# Tuning a minibinder against a bacterial serine peptidase

The target is a bacterial serine peptidase of the prolyl oligopeptidase family, possibly a single domain of it: MDGDRLAAAGASYGGYMASWILGHTDRFKALVNHAGVSNSYSQFATDLPHGFGEVMGGTPWGDVEGLQRNNPMFYARNFKTPTLVIHGELDYRVPYYNGLELYGALQAQSIPSRLVVFPDENHWVLKPQNAIYWHWEMQSWLARFIDGTPTLEKPRFEQKDEAKSGEEKAAAKPVDADA

The starting binder has 75 residues: LSFNFDLPFFTRAFKVVDITDDPDATPDSPSGFDFYFFGFTDDPEKMLELMEELIEEYEKDNPKIRLRVFPVPLN

In silico complex, binder last:
Amino acid sequence: MDGDRLAAAGASYGGYMASWILGHTDRFKALVNHAGVSNSYSQFATDLPHGFGEVMGGTPWGDVEGLQRNNPMFYARNFKTPTLVIHGELDYRVPYYNGLELYGALQAQSIPSRLVVFPDENHWVLKPQNAIYWHWEMQSWLARFIDGTPTLEKPRFEQKDEAKSGEEKAAAKPVDADA
Amino acid sequence: LSFNFDLPFFTRAFKVVDITDDPDATPDSPSGFDFYFFGFTDDPEKMLELMEELIEEYEKDNPKIRLRVFPVPLN
């Protein structure tokens, strides 16, 4: 069992589950959160105003402790696992600010992390070129942290402004001490 | 959008299925839920047990949802 390596990946509610895992265990080598809620507080200003947070056991105006118990960001101090964050910029079901907040918390704690934003997608990745890039990003992340394979060469569909990616921070040295 | 990868560095995949409204739901059932575990392991039954324990921990704080973990093909 010492040679066991685990990863998890999900989209939408499954993306939320990846962020819940991020805050509750360090058993995983890599996580992928696509379009998942990472801060339950922000969900109540979306096109599903009665939905995700109340299903998750609380609301900002009711059971706040229930809301925070299932809020991945409430456990940000526990984050350790390298995480790929993917989001469509036009997503109004789960605001892409959830991806920004998650990525920000990971980067501030020097946890290996990457943010991929699709400026022309909503909650789902629908355009074929974006889907090819999406698969490449996920495969590269998983390969890197499960097998130690360096980041793969990007597909030639890499175009300006088709997808944005954040600069990865290493938890290692000599990091920004030289910059 | 599908998490269907050719991932040779994993030996097992597991899909989490929402069974709250259909206890007989399977990985082939309609679902708005897309979540997978991937594992490199020589003891997949033990790994499944660990994944089930993690899901049970989640369910303790989320009593309105029921989830089940299924082994699925990697491809």

The site centers on a target strand, Arg5 to Ala11, which pairs with the binder's second strand. The binder's first helix meets a largely hydrophobic surface around target Met17, Trp20 and Phe28, while its N-terminal loop follows the target helix carrying Trp134 to Asp147.

All structures and outcomes here are model predictions, and experiments might disagree. Each design mutates the incumbent, the best binder so far.

## 1. F40W and M51Q

With F40W and M51Q, the modelled complex seems more loosely bound. Trp40, on the pairing strand, keeps phenylalanine's backbone hydrogen bond and packing with target Arg5. In the helix, Met51 rests on target Leu6 and Phe28, whereas Gln51 only grazes Leu6. A polar amide may suit this greasy patch poorly, though either mutation could be responsible.

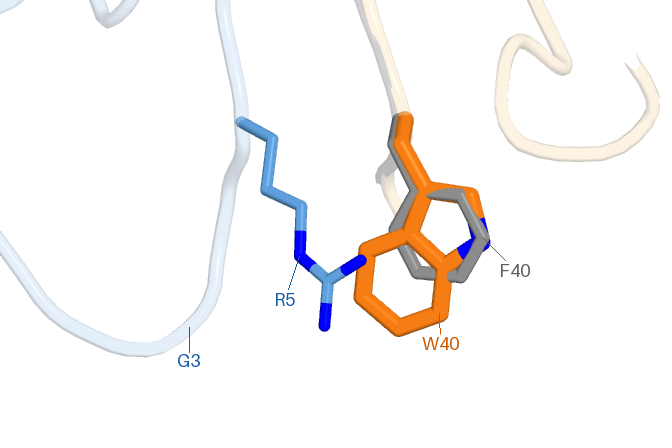
F40W beside target Gly3 and Arg5, with the old side chain gray, the new one orange and target residues blue. Each close-up shows one of several predicted models, with close polar atoms joined by dashes; the description keeps to bonds found in a majority of the models.

## 2. L7F, Y36I, F37R and L50F

In the L7F/Y36I/F37R/L50F variant, predicted recognition of the target is about equal to the incumbent's. The binder shifts: Arg37 gives up phenylalanine's packing on target Ala8, Ile21 and Phe28, while Ile36 takes over Ala8 and Ile21 but loses its backbone bond to Ala9. Phe50 covers Phe28 and its neighbors, and Phe7 keeps leucine's partners. The new hydrophobic contacts may offset those lost.

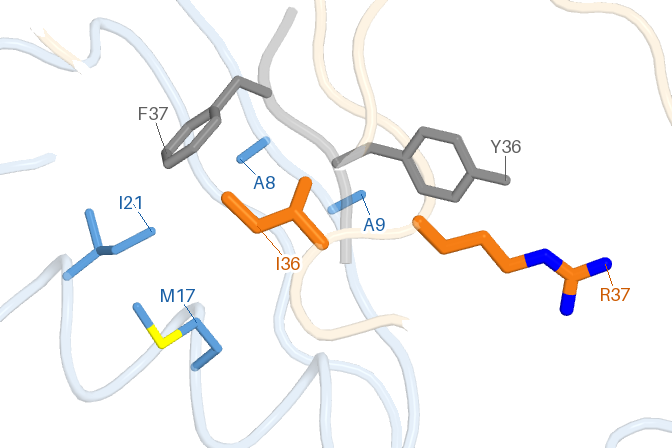
F37R and Y36I near target Ala8, Ala9, Met17 and Ile21, with the old binder laid onto the new pose.

## 3. F3M, D6Y, E57D and N62Q

Together, F3M, D6Y, E57D and N62Q are predicted to be roughly affinity-neutral. In the N-terminal loop, Met3 keeps target Trp134 and Met138 but cannot match phenylalanine's reach to Ala9, Gly10 and Ala11. The longer Gln62 gains a hydrogen bond to target Tyr16, perhaps compensating. Binder positions 6 and 57 stay peripheral.

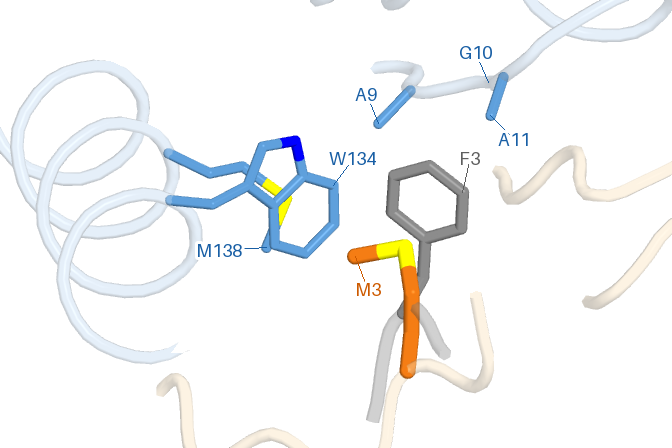
F3M among target Ala9, Gly10, Ala11, Trp134 and Met138.

## 4. F33E and T41K

If I had to sum up the prediction for F33E with T41K in a word, it'd be worse. Phe33, just before the pairing strand, lies on target Tyr13, Gly14 and Met17; Glu33 keeps only Tyr13. A carboxylate is probably a poor cover for this nonpolar surface. Lys41 also loses threonine's hydrogen bond to target Asp4, with no lasting contact despite their opposite charges.

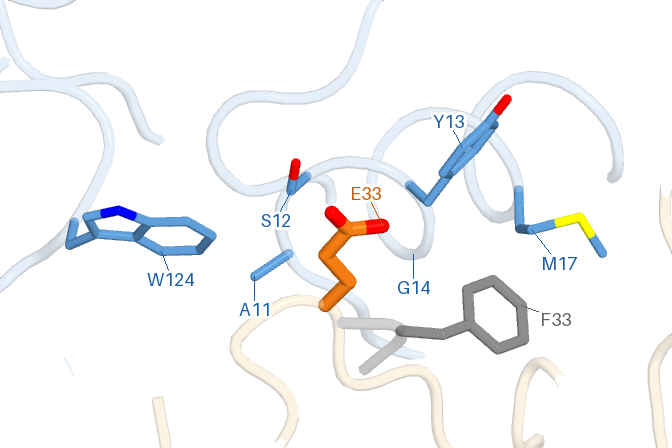
F33E beside target Tyr13, Gly14 and Met17.

## 5. F5L and F40R

The F5L/F40R variant's predicted affinity is higher than the incumbent's. Arg40 keeps the backbone bond and packing with target Arg5, and adds packing on Ile146 and a salt bridge to Asp147. Leu5 loses phenylalanine's contacts with target His135, Met138 and Gln139. That makes the long, charged arginine the likelier contributor, though it is not tested alone. Both mutations carry forward.

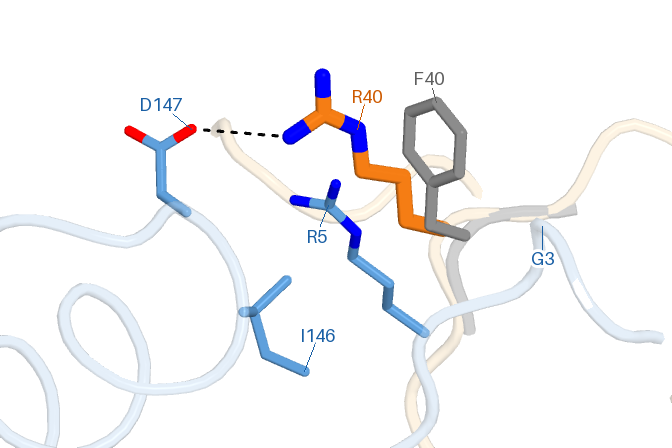
F40R with target Arg5, Ile146 and Asp147.

## 6. L1V, F3N, D6T and L54Y

With L1V, F3N, D6T and L54Y, the modelled complex seems about as tightly bound. Val1 lets go of target Trp134, and Asn3 abandons all of phenylalanine's packing. Thr6 retains a backbone bond to target Gln139. In the helix, Tyr54 trades packing on target Trp20 and Ile21 for a hydrogen bond to Thr25. The binder's tip may matter less than its contacts suggest.

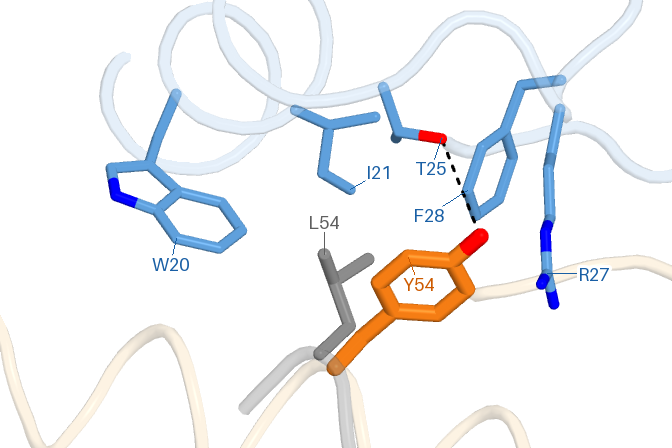
L54Y near target Trp20, Ile21, Thr25 and Phe28.

## 7. L1M and D34N

Recognition of the target by the L1M/D34N variant is computed to be about the same as the incumbent's. Met1 extends leucine's contact with target Trp134 to Ala11 and His34, to no clear benefit. Asn34 keeps the strand's bond to target Ala11, which runs through the backbone and so should not need aspartate's charge.

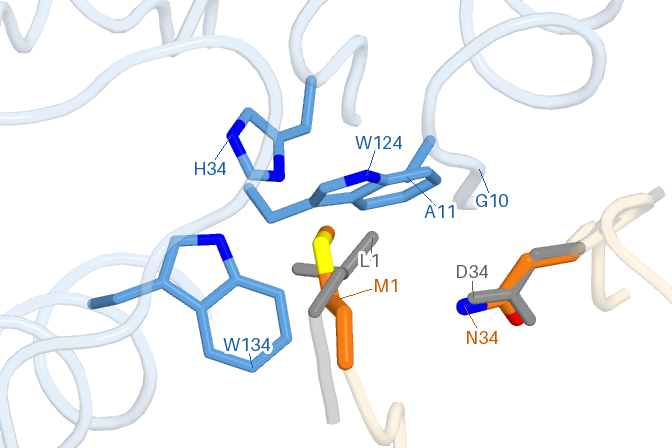
L1M and D34N around target Ala11, His34 and Trp134.

## 8. F37I and R40K

F37I with R40K is an affinity-reducing change in the model. The smaller Ile37 keeps target Phe28 but loses Ala8 and Ile21. Lys40 still forms the salt bridge to target Asp147, but no longer packs on Arg5 or Ile146, and its charge sits near Arg5. Lost packing at either position could explain the drop; keeping the salt bridge does not prevent it.

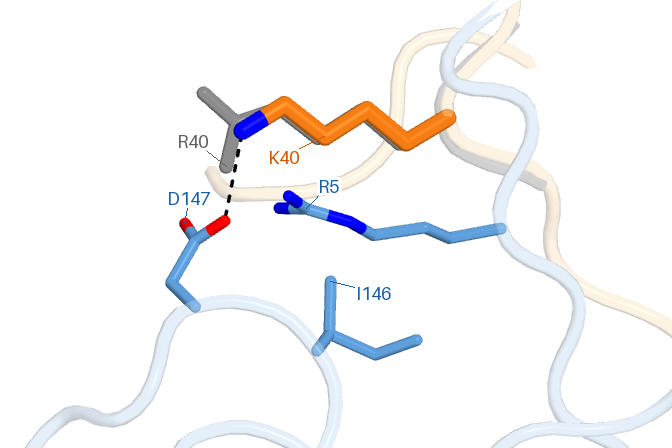
R40K with target Arg5, Ile146 and Asp147.

## 9. S2V, F3L, G39L and E57M

In a word, the forecast for S2V, F3L, G39L and E57M is worse. Leu3 loses phenylalanine's contacts, but so does Asn3 in design 6 without a net penalty. Leu39 adds packing on target Leu6 from the strand, while binder Met51 loses target Phe28, hinting that the added bulk disturbs the helix. Val2 and Met57 keep their predecessors' contacts. No single cause stands out.

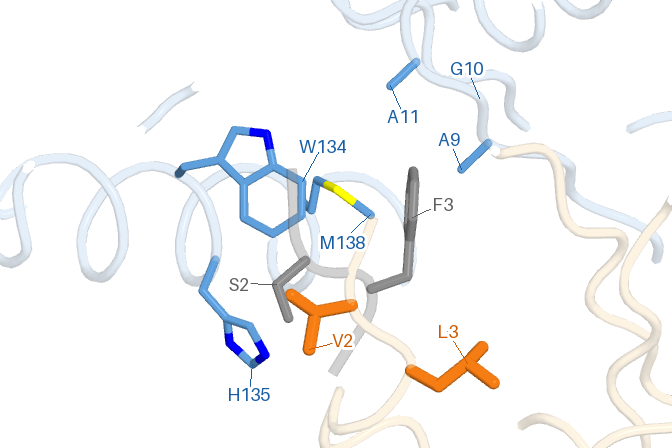
F3L and S2V near target Ala9 to Ala11, Trp134, His135 and Met138.

## 10. F3W and Y36L

Seemingly, the F3W/Y36L variant's computed affinity is lower than the incumbent's. Trp3 touches the same target residues as phenylalanine, and Leu36 preserves the backbone bond to target Ala9. A little packing is even gained elsewhere, so the contacts do not explain this result.

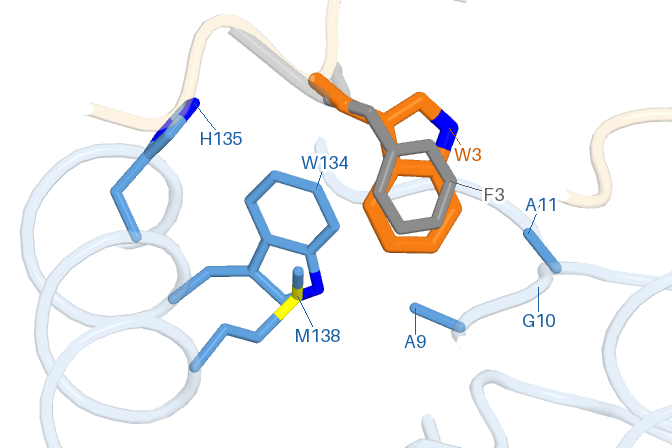
F3W among target Ala9 to Ala11, Trp134 and Met138.

## 11. L1M, S2D, F38Y and Y58F

With L1M, S2D, F38Y and Y58F, the predicted complex seems more tightly bound. Met1 adds target His34 and Val125 to its Trp134 contact, and Asp2 gains packing and a backbone bond with His135. On the strand, Tyr38 adds packing on target Ala7 to its backbone bond. In the helix, Phe58 loses tyrosine's hydrogen bond to target Tyr13 but stays on Tyr16, Met17 and Trp20.

L1M brings no clear gain in design 7, which points toward the other mutations or their combination. All four enter the new incumbent.

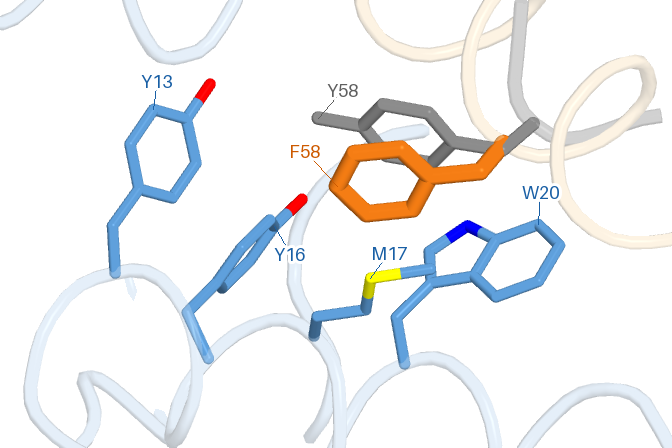
Y58F against target Tyr13, Tyr16, Met17 and Trp20.

## 12. L5F, L7R, F9Q and F58L

In the L5F/L7R/F9Q/F58L variant, predicted recognition roughly matches the incumbent's. Phe5 regains target His135 and Met138, and Arg7 adds a backbone bond to Gln139. Gln9 loses phenylalanine's packing on target Ala143, Ile146 and Asp147, but binder Pro8 picks up Ala143 and Ile146. Leu58 holds target Met17 and Trp20 while losing Tyr16. The loop appears able to redistribute its contacts.

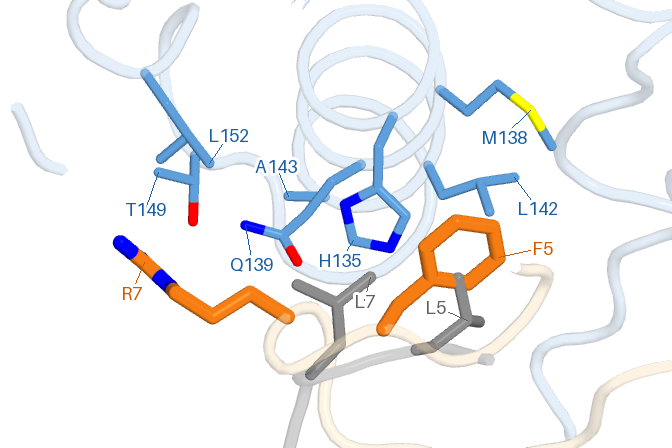
L5F and L7R along target His135, Met138, Gln139 and Leu142.

## 13. F3W, F35M, G39L and K64Y

The combination of F3W, F35M, G39L and K64Y is modelled as about affinity-neutral. On the strand, Met35 retains target Gly14 and Met17 but loses the ring's contacts with Ala8, Ala9, Ala18 and Ile21. New packing by Leu39 on target Leu6 and Tyr64 on target Glu54 may compensate. Trp3 again keeps phenylalanine's partners. Evidently neither F3W nor G39L always brings a net loss.

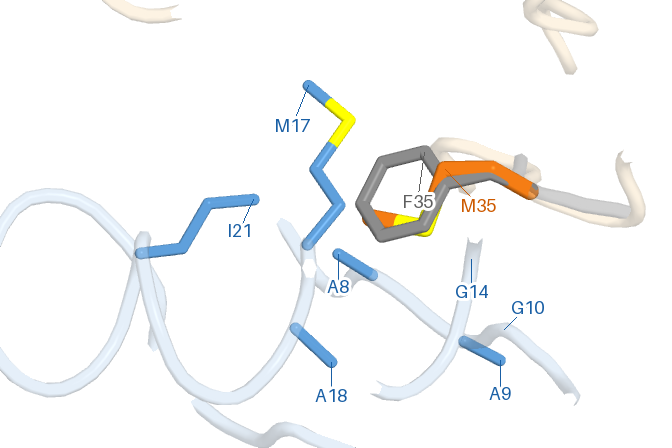
F35M among target Ala8, Ala9, Gly14, Met17, Ala18 and Ile21.

## 14. F33H and Y38V

My summary of the prediction for F33H and Y38V: far worse. Like glutamate in design 4, His33 keeps target Tyr13 but loses Gly14 and Met17, suggesting that this spot prefers a nonpolar ring. Val38 preserves both the bond and the packing with target Ala7, yet binder Phe10 loses Ala7 and Leu5 loses target Leu142. The larger tyrosine may help support the N-terminal loop.

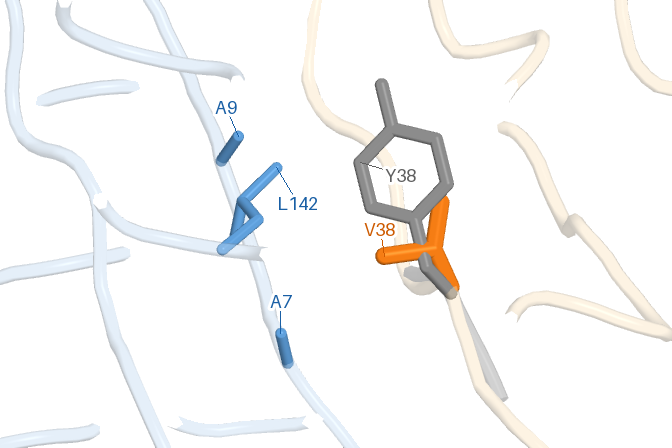
Y38V near target Ala7, Ala9 and Leu142.

## 15. N4T and L50M

The N4T/L50M variant's expected affinity is about the same as the incumbent's. Thr4 keeps asparagine's hydrogen bond to target His135, a backbone interaction that plausibly tolerates the swap. Met50, like leucine, only brushes target Arg27 from the helix.

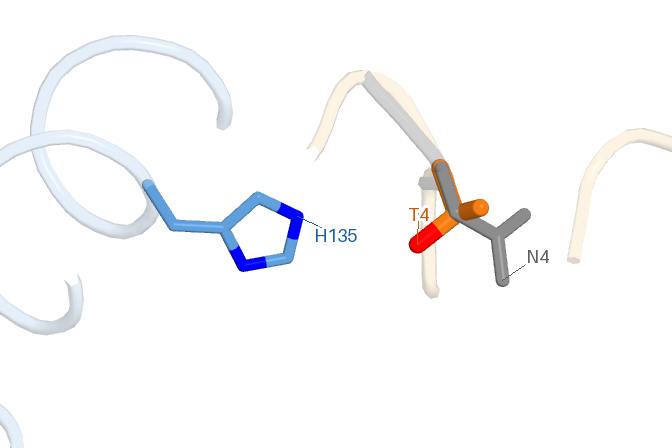
N4T beside target His135.

## 16. D6L and Y38L

With D6L and Y38L, the computed complex looks more loosely bound. Leu6 in the binder's loop loses aspartate's backbone bond to target Gln139. Leu38 maintains tyrosine's contacts with target Ala7, but binder Leu5 again loses target Leu142, and Phe9 loses Ile146. This echoes design 14, although both designs lose the Gln139 bond and neither isolates position 38.

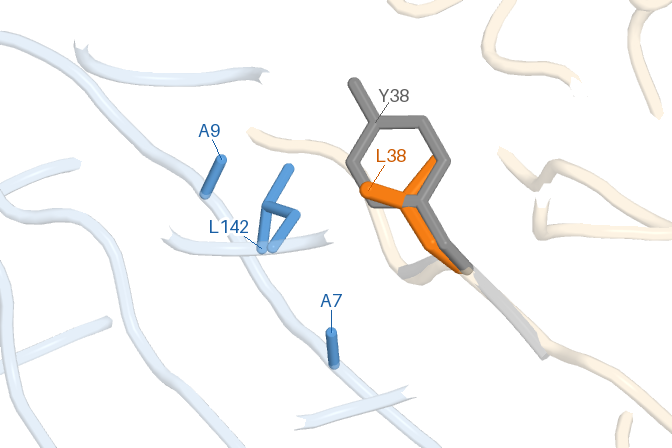
Y38L near target Ala7, Ala9 and Leu142.

## 17. R40L and F58Y

In the R40L/F58Y variant, predicted recognition is poorer than the incumbent's. Leu40 keeps the backbone bond and packs on target Arg5 and Ile146, but cannot form a salt bridge with Asp147. Tyr58 restores the hydrogen bond to target Tyr13, while binder Ile55 loses target Met17. The missing charge pair is a plausible cause, though the tyrosine may share the cost.

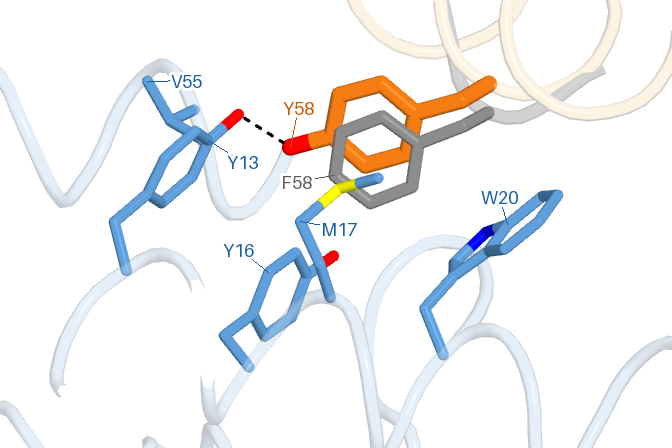
F58Y against target Tyr13, Tyr16, Met17 and Trp20.

## What this target wants

Design 11 is the best overall, carrying L1M, S2D, F5L, F38Y, F40R and Y58F. It is predicted to bind far better than the start, with a confidently modelled interface.

Its sequence is: MDFNLDLPFFTRAFKVVDITDDPDATPDSPSGFDFYFYGRTDDPEKMLELMEELIEEFEKDNPKIRLRVFPVPLN

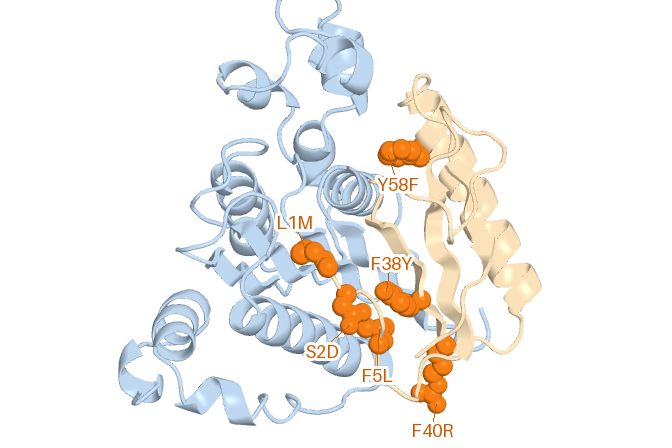
The final complex, with the target pale blue, the binder pale orange and side chains that differ from the start as orange spheres.

Because mutations come in groups, the preferences at individual positions are inferences. The predictions favor a binder strand whose residues 34, 36, 38 and 40 pair with target Ala11, Ala9, Ala7 and Arg5. Along and beside it, they favor phenylalanine at 33, tyrosine at 38, and arginine at 40, which combines packing with a salt bridge to target Asp147.

Binder Phe35 and Phe37, with Met51, Leu54 and Phe58 in the helix, cover the target's hydrophobic face around Met17, Trp20, Ile21 and Phe28. Large nonpolar side chains suit this face, and designs that strip packing from 35 or 37 hold level only where new packing appears. The N-terminal loop is more forgiving of side-chain swaps, though its backbone bonds to target His135 and Gln139 look worth keeping.

The predictions argue against polar replacements at binder positions 33 and 51, aliphatic residues at 38, and exchanging Arg40 for lysine or leucine.